The starting design was a 66-residue minibinder modelled against queuine tRNA-ribosyltransferase from Halobacteria, with its fourth and fifth helices lying across the target's surface. Every structure and binding effect described here was predicted by computation, and none was measured.

Target sequence: MRLYYTGASPDNLRKARQHAPSHVHGAGWTPDKMTPHDVPFFVDNGAFTDSFEWESWFDALEKAKVEMPRLPDFIVWPDVHGDAEATFELCDRLFNVELNREGRALLARRRDFDRFIALHPGLPLDEQFDRALSLGADGVFVGGPSRWQRSRGAEIVRRAKDVGCRGVKETSRLRVHLGNPGSAEGLVWAYRVGFDSVDTTSIFQNQSWGWLEALEAATDETHTPTPDTAQAELGAWST

Starting binder: MRRPEEFLRSFDDAEELFNELVAQFTPEEIDYFVGQPDFRNELYRLKYRFGRDAFDALIDKLEALL

Backbone model:
């Protein structure tokens, strides 16, 4: 699983790799806080809950392409926390700017980034997936309150996997990111359900390395061999 | 119903779709269709039917036409 950290530093990323070496560790950046570390990252669209500014969004996309030492793993399209309908209204407006006649060069640039559409309470999942596909989503970002994430998350992961199975040619499934699982149990649950990635503020802020140790232990449960006299020899052959 | 977004649903191949689109419509008509939300939404759904590479090639051809 990929873990993205708010306020990532080289030292904290090194510690994260030590505690959970089976996982990928990277940065979660907002547009105004992107730091040119050569690590995996995604660009969060931050607090669009108060206002959305197109200029700020376009400046963010330019910074992500020009100033960073690698492309982001994905960018999160605009959202309104807890409001699926308002989220899609913003996404439709962004999408329309991309495809107008003045936006031809922007259309080519926007295909350089994998686009994640945020899902929230307030609309049926069938409608949210239909609209996300109509926006050309490469993945979905599971937002909203923890209870909604836990009640809908497994279904969202299942639906995202099924999308790639309906094409005539080779198709990719949608990737699924869980927004801030908030606990060690939530992190392990995200892994077991099959989320592709999560983000967290708490682990680096609170030095909560025990959450990563719990995740690593859950990963190792699928790799515990039965001990016997040939075990060491079998281990050498199976790698 | 004669909505141009319904035209997009009839094809399994991106090259066939493009060839028929330019055979049936003028560049001005196609430019108008790409500006319409319903047509644009159906156009981007082709990403999941054709795959990313074929879809990107289709969009590149549309941009070159317009």
């Amino acid at each position: 699983m990929r873990l993205y950290y708010t306020g990532a530093s080289p030292d904290n990323l090194r510690k994260a790799r030590q505690h959970a070496p089976s996982h990928v560790h990277g940065a979660g950046w907002t547009p105004d806080k992107m730091t040119p570390h050569d690590v995996p990252f995604f660009v969060d669209n931050g607090a669009f809950t108060d206002s959305f500014e197109w200029e700020s969004w376009f400046d963010a996309l330019e910074k992500a392409k020009v100033e960073m030492p690698r492309l982001p793993d994905f960018i999160v399209w605009p959202d309104v926390h807890g409001d699926a309908e308002a989220t899609f209204e913003l996404c439709d407006r962004l999408f329309n700017v991309e495809l107008n006649r003045e936006g031809r060069a922007l259309l080519a640039r926007r295909r350089d980034f994998d686009r994640f559409i945020a899902l929230h309470p307030g609309l049926p999942l069938d409608e949210q997936f239909d609209r996300a596909l109509s926006l050309g989503a490469d993945g979905v970002f599971v937002g909203g309150p923890s209870r909604w994430q836990r009640s809908r998350g497994a279904e969202i992961v299942r639906r995202a996997k099924d999308v790639g199975c309906r094409g005539v040619k080779e198709t990719s499934r949608l990737r699924v990111h869980l927004g801030n699982p908030g606990s060690a149990e939530g992190l392990v649950w995200a892994y077991r359900v099959g989320f592709d990635s999560v983000d967290t503020t708490s682990i680096f802020q609170n030095q909560s390395w025990g959450w990563l140790e719990a995740l690593e232990a859950a990963t190792d449960e699928t790799h515990t061999p039965t001990p016997d006299t040939a075990q060491a020899e079998l281990g050498a052959w199976s790698t | 119903m004669r909505r141009p977004e319904e035209f997009l649903r009839s094809f399994d191949d991106a090259e066939e779709l493009f060839n028929e689109l330019v055979a049936q419509f003028t560049p001005e008509e196609i430019d108008y269709f790409v500006g319409q939300p319903d047509f644009r939404n159906e156009l981007y759904r082709l990403k999941y039917r054709f795959g990313r590479d074929a879809f990107d090639a289709l969009i590149d051809k549309l941009e070159a036409l317009l």

Helix 4 supplied much of the interface. Binder Arg40 and Tyr44 rested against target Phe95 and Leu99, and binder Tyr48 lay among target Leu133, Val163 and Leu174. Beside these hydrophobic contacts, binder Arg45 and Lys47 formed salt bridges with target Asp130 and Asp138, respectively. On helix 5, binder Arg52 paired with target Asp114, while binder Asp56, Asp60 and Glu63 gathered around target Arg111.

Each step below made replacements in the working design, meaning the best one up to that point, and was compared with it.

## Step 1: Arg45 to Leu, Arg49 to Leu

Replacing binder Arg45 and Arg49 with Leu was predicted to weaken binding greatly. Arg45 had paired with target Asp130 and hydrogen-bonded to Ser134, neither of which a leucine side chain can do, while Arg49 had held target Lys169 only backbone to backbone. The variant could not be placed reliably. Position 45 seemed the likelier cause, though the replacements were not separated.

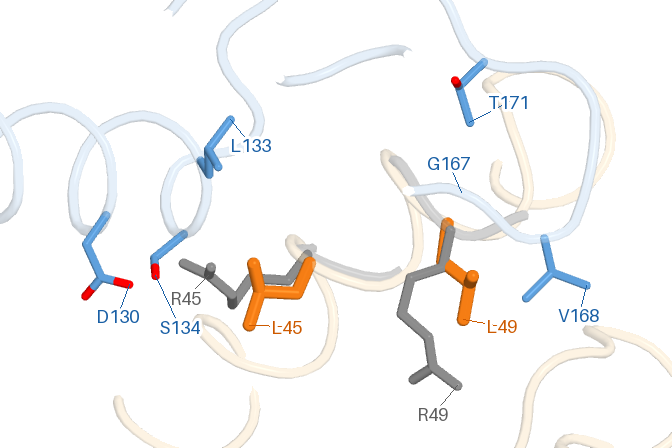
Arg45 to Leu and Arg49 to Leu, overlaid on the earlier pose, with old side chains gray, new ones orange, and target residues including Asp130, Ser134 and Val168 blue. These views use one predicted model apiece and draw its polar contacts as dashes; the text counts only contacts that most of the models share.

## Step 2: Arg45 to Tyr

Binder Arg45 to Tyr, made alone, ranked worse and left the binding position uncertain. Tyrosine offers bulk and a hydrogen-bonding group but no positive charge, which suggested that the salt bridge to target Asp130 mattered.

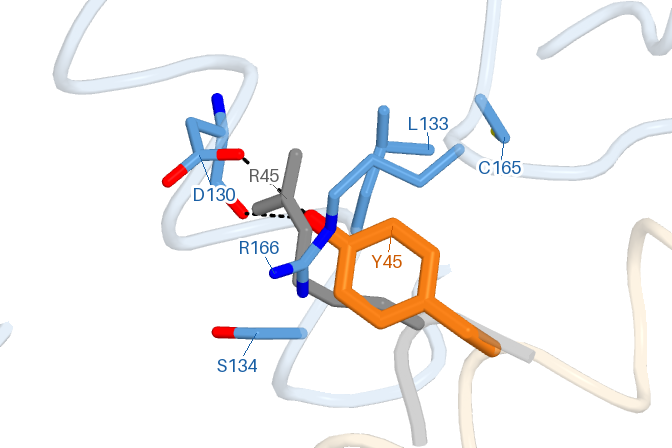
Arg45 to Tyr, with target Asp130, Leu133 and Ser134.

## Step 3: Arg40 to Ser, Lys47 to Ser, Tyr48 to His

Changing binder Arg40 to Ser, Lys47 to Ser and Tyr48 to His was computed to be unfavorable. The original side chains had reached target Phe95, Asp138 and the Val163 patch, respectively. Smaller ones may have fallen short, but no dependable complex emerged to show which loss counted.

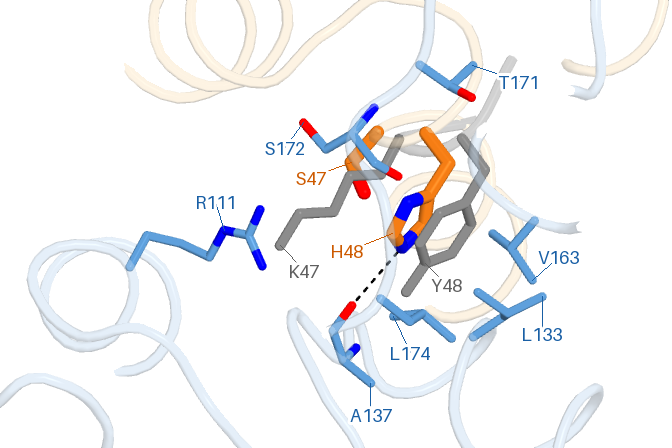
Tyr48 to His and Lys47 to Ser, with target Leu133, Ala137, Val163 and Leu174.

## Step 4: Lys47 to Ile

With binder Lys47 changed to Ile, the design ranked far worse. The lysine had formed a salt bridge with target Asp138 and a hydrogen bond to the backbone of Gly136. Isoleucine's branched hydrocarbon can supply neither, a plausible reason why the variant had no well-defined place on the target.

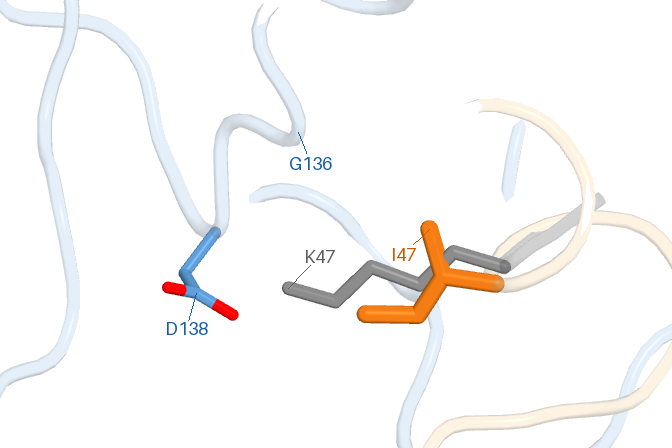
Lys47 to Ile, with target Gly136 and Asp138.

## Step 5: Arg52 to Tyr, Leu66 to Tyr

Binder Arg52 to Tyr together with Leu66 to Tyr was predicted to weaken binding. Arg52 had paired with target Asp114, whereas the terminal Leu66 only grazed target Arg104. Losing the charge pair was the simpler explanation, although the new arrangement was too uncertain to confirm it.

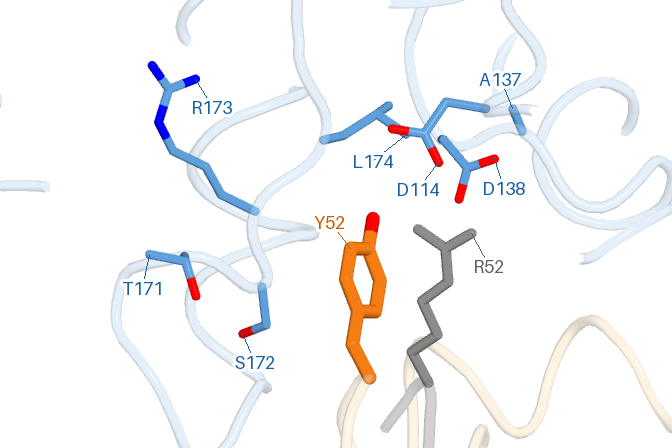
Arg52 to Tyr, with target Asp114, Asp138 and Ser172.

## Step 6: Tyr48 to Gly, Asp56 to Pro

The combination of binder Tyr48 to Gly and Asp56 to Pro was computed to be strongly unfavorable, and no reliable placement was found. Glycine removed the ring that had covered target Leu133, Val163 and Leu174, and proline removed a charged partner of target Arg111. Both residues also tend to destabilize helices, so the binder's own fold may have suffered.

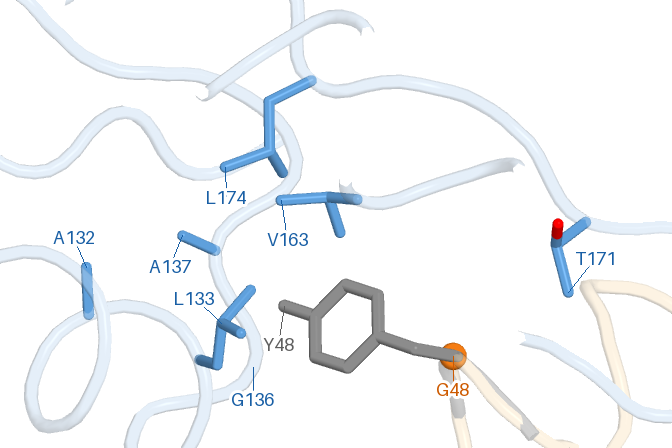
Tyr48 to Gly, overlaid on the earlier pose, with target Leu133, Val163 and Leu174.

## Step 7: Lys47 to His, Glu63 to Pro

A variant carrying binder Lys47 to His and Glu63 to Pro ranked far worse. The old residues had made salt bridges to target Asp138 and Arg111, respectively. Histidine is shorter than lysine and mostly neutral, and proline is uncharged and could distort helix 5. Either might explain why the binder's position became unclear.

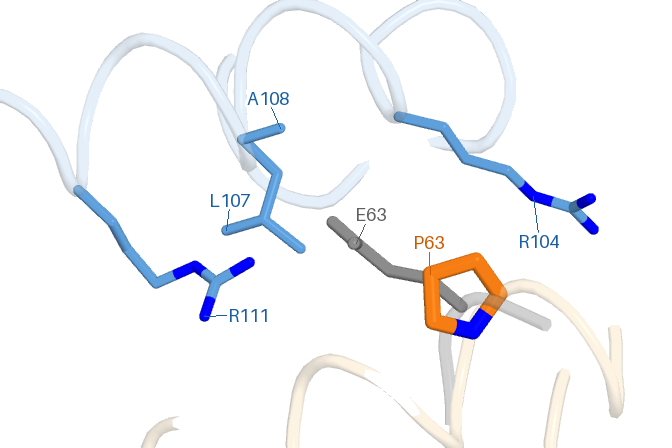
Glu63 to Pro, overlaid on the earlier pose, with target Arg104, Leu107 and Arg111.

## Step 8: Val34 to Glu, Tyr44 to Ser, Arg45 to Leu

Together, binder Val34 to Glu, Tyr44 to Ser and Arg45 to Leu were predicted to weaken binding sharply. Val34 had only brushed target Leu99, but Tyr44 had spread across Phe95, Leu99, Leu135 and Gly136, a surface too broad for serine. With the charge at 45 also gone and no trustworthy structure, the blame could not be divided.

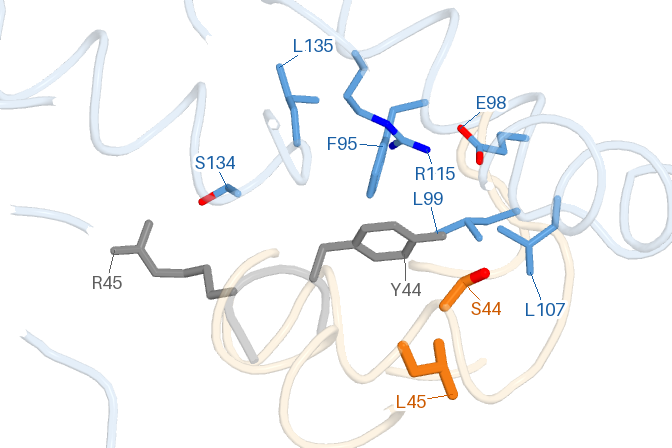
Tyr44 to Ser and Arg45 to Leu, overlaid on the earlier pose, with target Phe95, Leu99, Ser134 and Leu135.

## Step 9: Tyr48 to Phe, Ile59 to Thr

Binder Tyr48 to Phe with Ile59 to Thr ranked better, and this variant succeeded the starting sequence as the working design. Position 48 lost its hydrogen bond to the backbone of target Ala137, but the ring stayed against Val163 and Leu174 and met Arg173, while its backbone bonded to that of Ser172. Thr59 sat against target Ala108, where isoleucine had touched Arg111.

The whole binder shifted, bringing its Val34 onto target Leu107 and taking its Tyr44 off Phe95. Dropping the hydroxyl may have let the ring settle differently on its hydrophobic patch, but the gain could only be assigned to the pair.

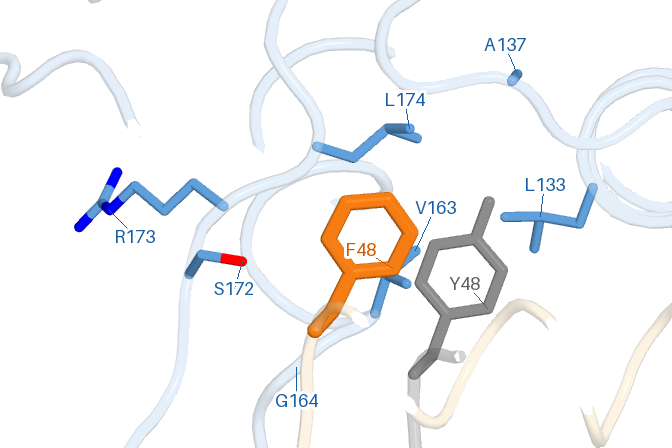
Tyr48 to Phe, with target Val163, Ser172, Arg173 and Leu174.

## Step 10: Arg45 to Ile, Phe48 to Tyr

Changing binder Arg45 to Ile while returning Phe48 to Tyr was computed to be highly unfavorable, with no clear docking position. Arg45 had kept its salt bridge to target Asp130 through the shift, so its removal probably hurt again. The restored hydroxyl at 48 may also have contributed.

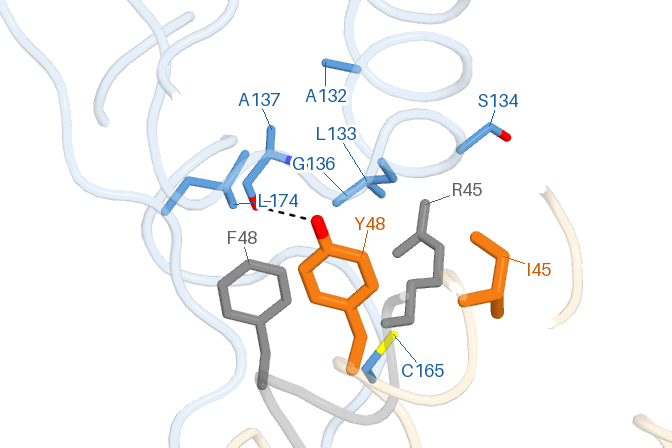
Phe48 to Tyr and Arg45 to Ile, with target Leu133, Ser134, Ala137 and Leu174.

## Step 11: Arg52 to Asn

On its own, binder Arg52 to Asn was predicted to weaken binding. The salt bridge to target Asp114 disappeared, and asparagine found no lasting partner. Further along helix 5, Glu63 lost its pairing with target Arg109, although Thr59 gained contact with target Leu107. Read alongside step 5, this suggested that position 52 needed both reach and positive charge.

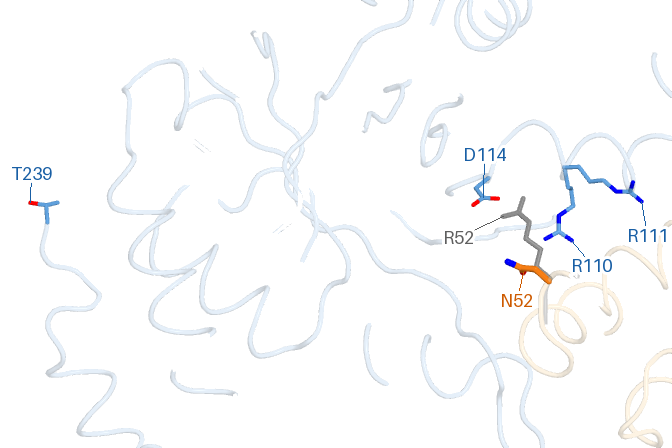
Arg52 to Asn, with target Arg110, Arg111 and Asp114.

## Step 12: Arg45 to Tyr, Thr59 to Ile

The design ranked far worse with binder Arg45 to Tyr and Thr59 to Ile, and its placement was unresolved. Tyrosine again removed the charge facing target Asp130, while isoleucine enlarged the residue beside target Ala108. The drop exceeded that of step 2, but the working design had changed too, so the difference could not be pinned on position 59.

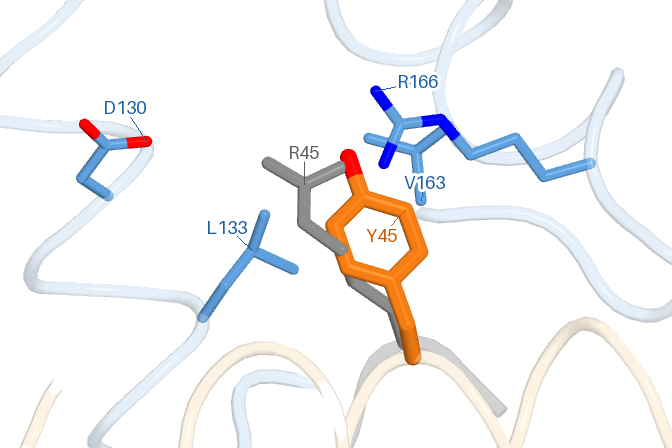
Arg45 to Tyr, with target Asp130, Leu133, Val163 and Arg166.

## Step 13: Arg40 to Val

Binder Arg40 to Val was predicted to strengthen binding greatly and was carried forward. Valine kept the contact with target Phe95 and gave up arginine's hydrogen bond to the Ser134 backbone. Nearby, binder Val34, Pro37 and Asn41 gained contacts with target Arg104, Leu99 and Phe95, respectively, although others lapsed, including binder Arg45 against target Leu133.

A compact nonpolar side chain probably suited the surface around Phe95 better than a long charged one, letting its neighbors close in. Serine had been tried here only alongside other replacements, so whether small size alone would do remained open.

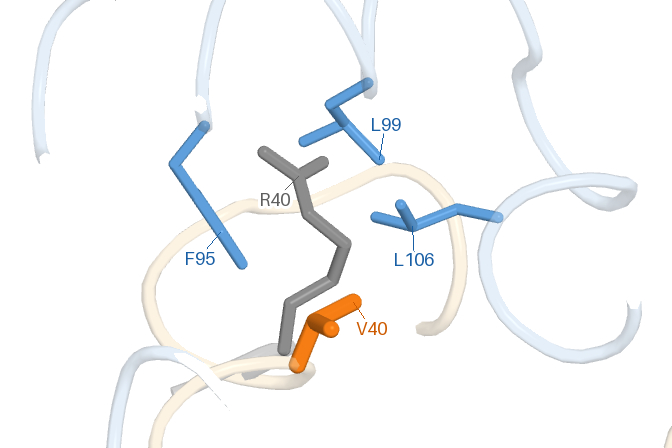
Arg40 to Val, with the earlier binder overlaid on the new pose beside target Phe95, Leu99 and Leu106.

## Step 14: Glu15 to Asp, Asn19 to Asp, Asn41 to Lys

Binder Glu15 to Asp, Asn19 to Asp and Asn41 to Lys were jointly computed to be favorable, and all entered the working design. Lys41 stayed against target Phe95 and Ser134, exchanging a hydrogen bond to the Ser134 backbone for a salt bridge with Asp92. Positions 15 and 19 made no consistent contact before or after. Lysine was thus the likeliest contributor, though indirect effects of the aspartates were not excluded.

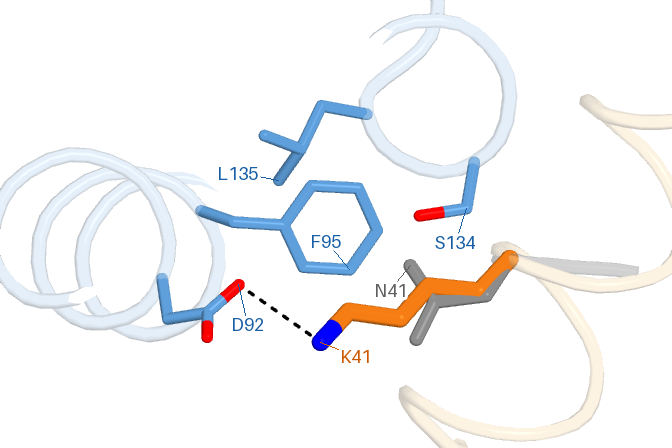
Asn41 to Lys, with target Asp92, Phe95 and Ser134.

## Step 15: Lys41 to Leu

Replacing binder Lys41 with Leu ranked far worse. Leucine lay against target Asp130 and Leu133, having left Asp92, Phe95 and Ser134. Lysine apparently suited this mixed site because its hydrocarbon stem could rest on the aromatic ring while its charged tip reached the acid.

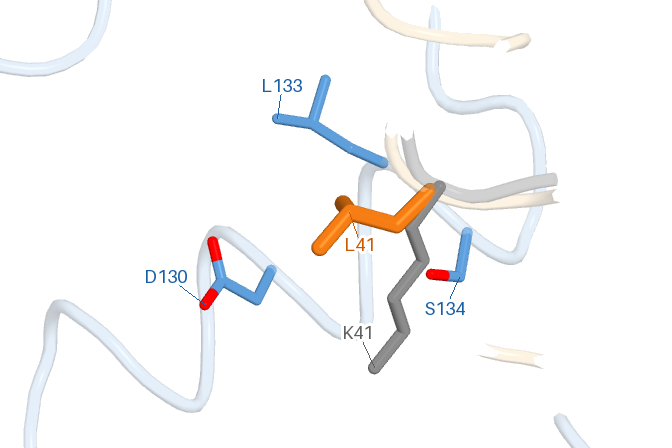
Lys41 to Leu, with the earlier binder overlaid on the new pose beside target Asp130, Leu133 and Ser134.

## Step 16: Lys47 to Asn

Binder Lys47 to Asn was computed to be unfavorable. Asparagine only skimmed target Arg110, Ala137 and Asp138, losing both the salt bridge and the hydrogen bond to Gly136. New contacts elsewhere, such as binder Tyr44 with target Arg110, did not compensate. Polarity without lysine's length and charge seemed insufficient.

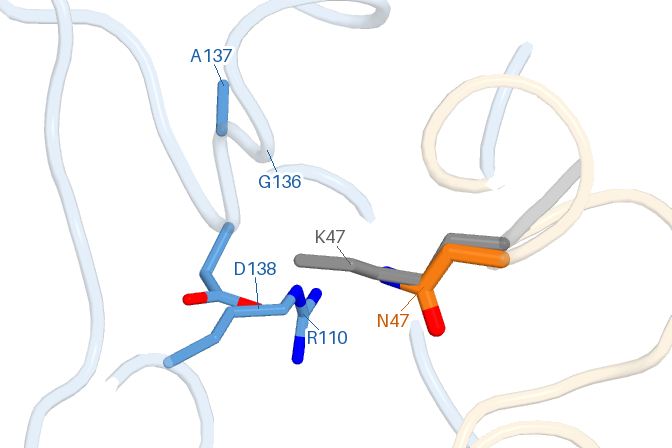
Lys47 to Asn, with target Arg110, Gly136, Ala137 and Asp138.

## Step 17: Pro37 to Leu

Changing binder Pro37 to Leu was predicted to weaken binding. Leucine kept proline's contact with target Leu99 and added Phe95, and binder Tyr44 and Lys47 gained contacts too, while binder Arg52 no longer rested against target Ser172. These changes did not readily explain the result. Proline may have helped shape the start of helix 4.

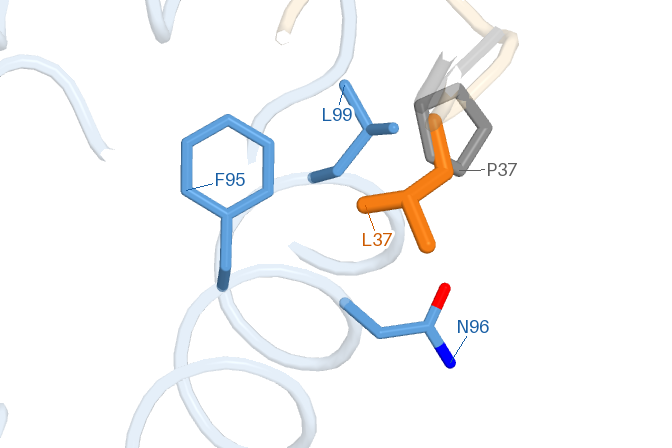
Pro37 to Leu, with target Phe95, Asn96 and Leu99.

## The final design and what the target favors

The best design was the one from step 14, which ranked far better than the start. It carried Glu15 to Asp, Asn19 to Asp, Arg40 to Val, Asn41 to Lys, Tyr48 to Phe and Ile59 to Thr, and its interface was predicted with confidence.

Final binder: MRRPEEFLRSFDDADELFDELVAQFTPEEIDYFVGQPDFVKELYRLKFRFGRDAFDALTDKLEALL

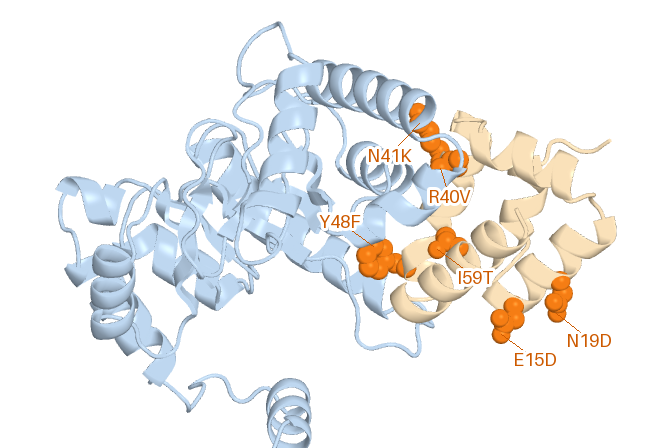
The whole final complex, with the target pale blue, the binder pale orange, and side chains that differ from the start as orange spheres.

The predictions favor a helix 4 with a hydrophobic center: compact Val40 against target Phe95, Pro37 beside target Leu99, and aromatic rings at 44 and 48 covering the target's Phe95 and Leu135 patch and its Val163 and Leu174 patch. Support for those rings, and for Thr59, came only from contacts and combined replacements.

Around that center, they favor long, positively charged side chains at binder positions 41, 45, 47 and 52, facing target Asp92, Asp130, Asp138 and Asp114, respectively. At each of these, a neutral replacement made alone ranked worse or far worse. The charges run the other way where binder Asp31, Asp56 and Glu63 met target Arg104, Arg110 and Arg111 in the final model, though those pairs were never tested singly.

The predictions argue against neutralizing the four basic positions or keeping arginine at 40 and, less directly, against shrinking the aromatic rings or putting glycine or proline within the contact helices.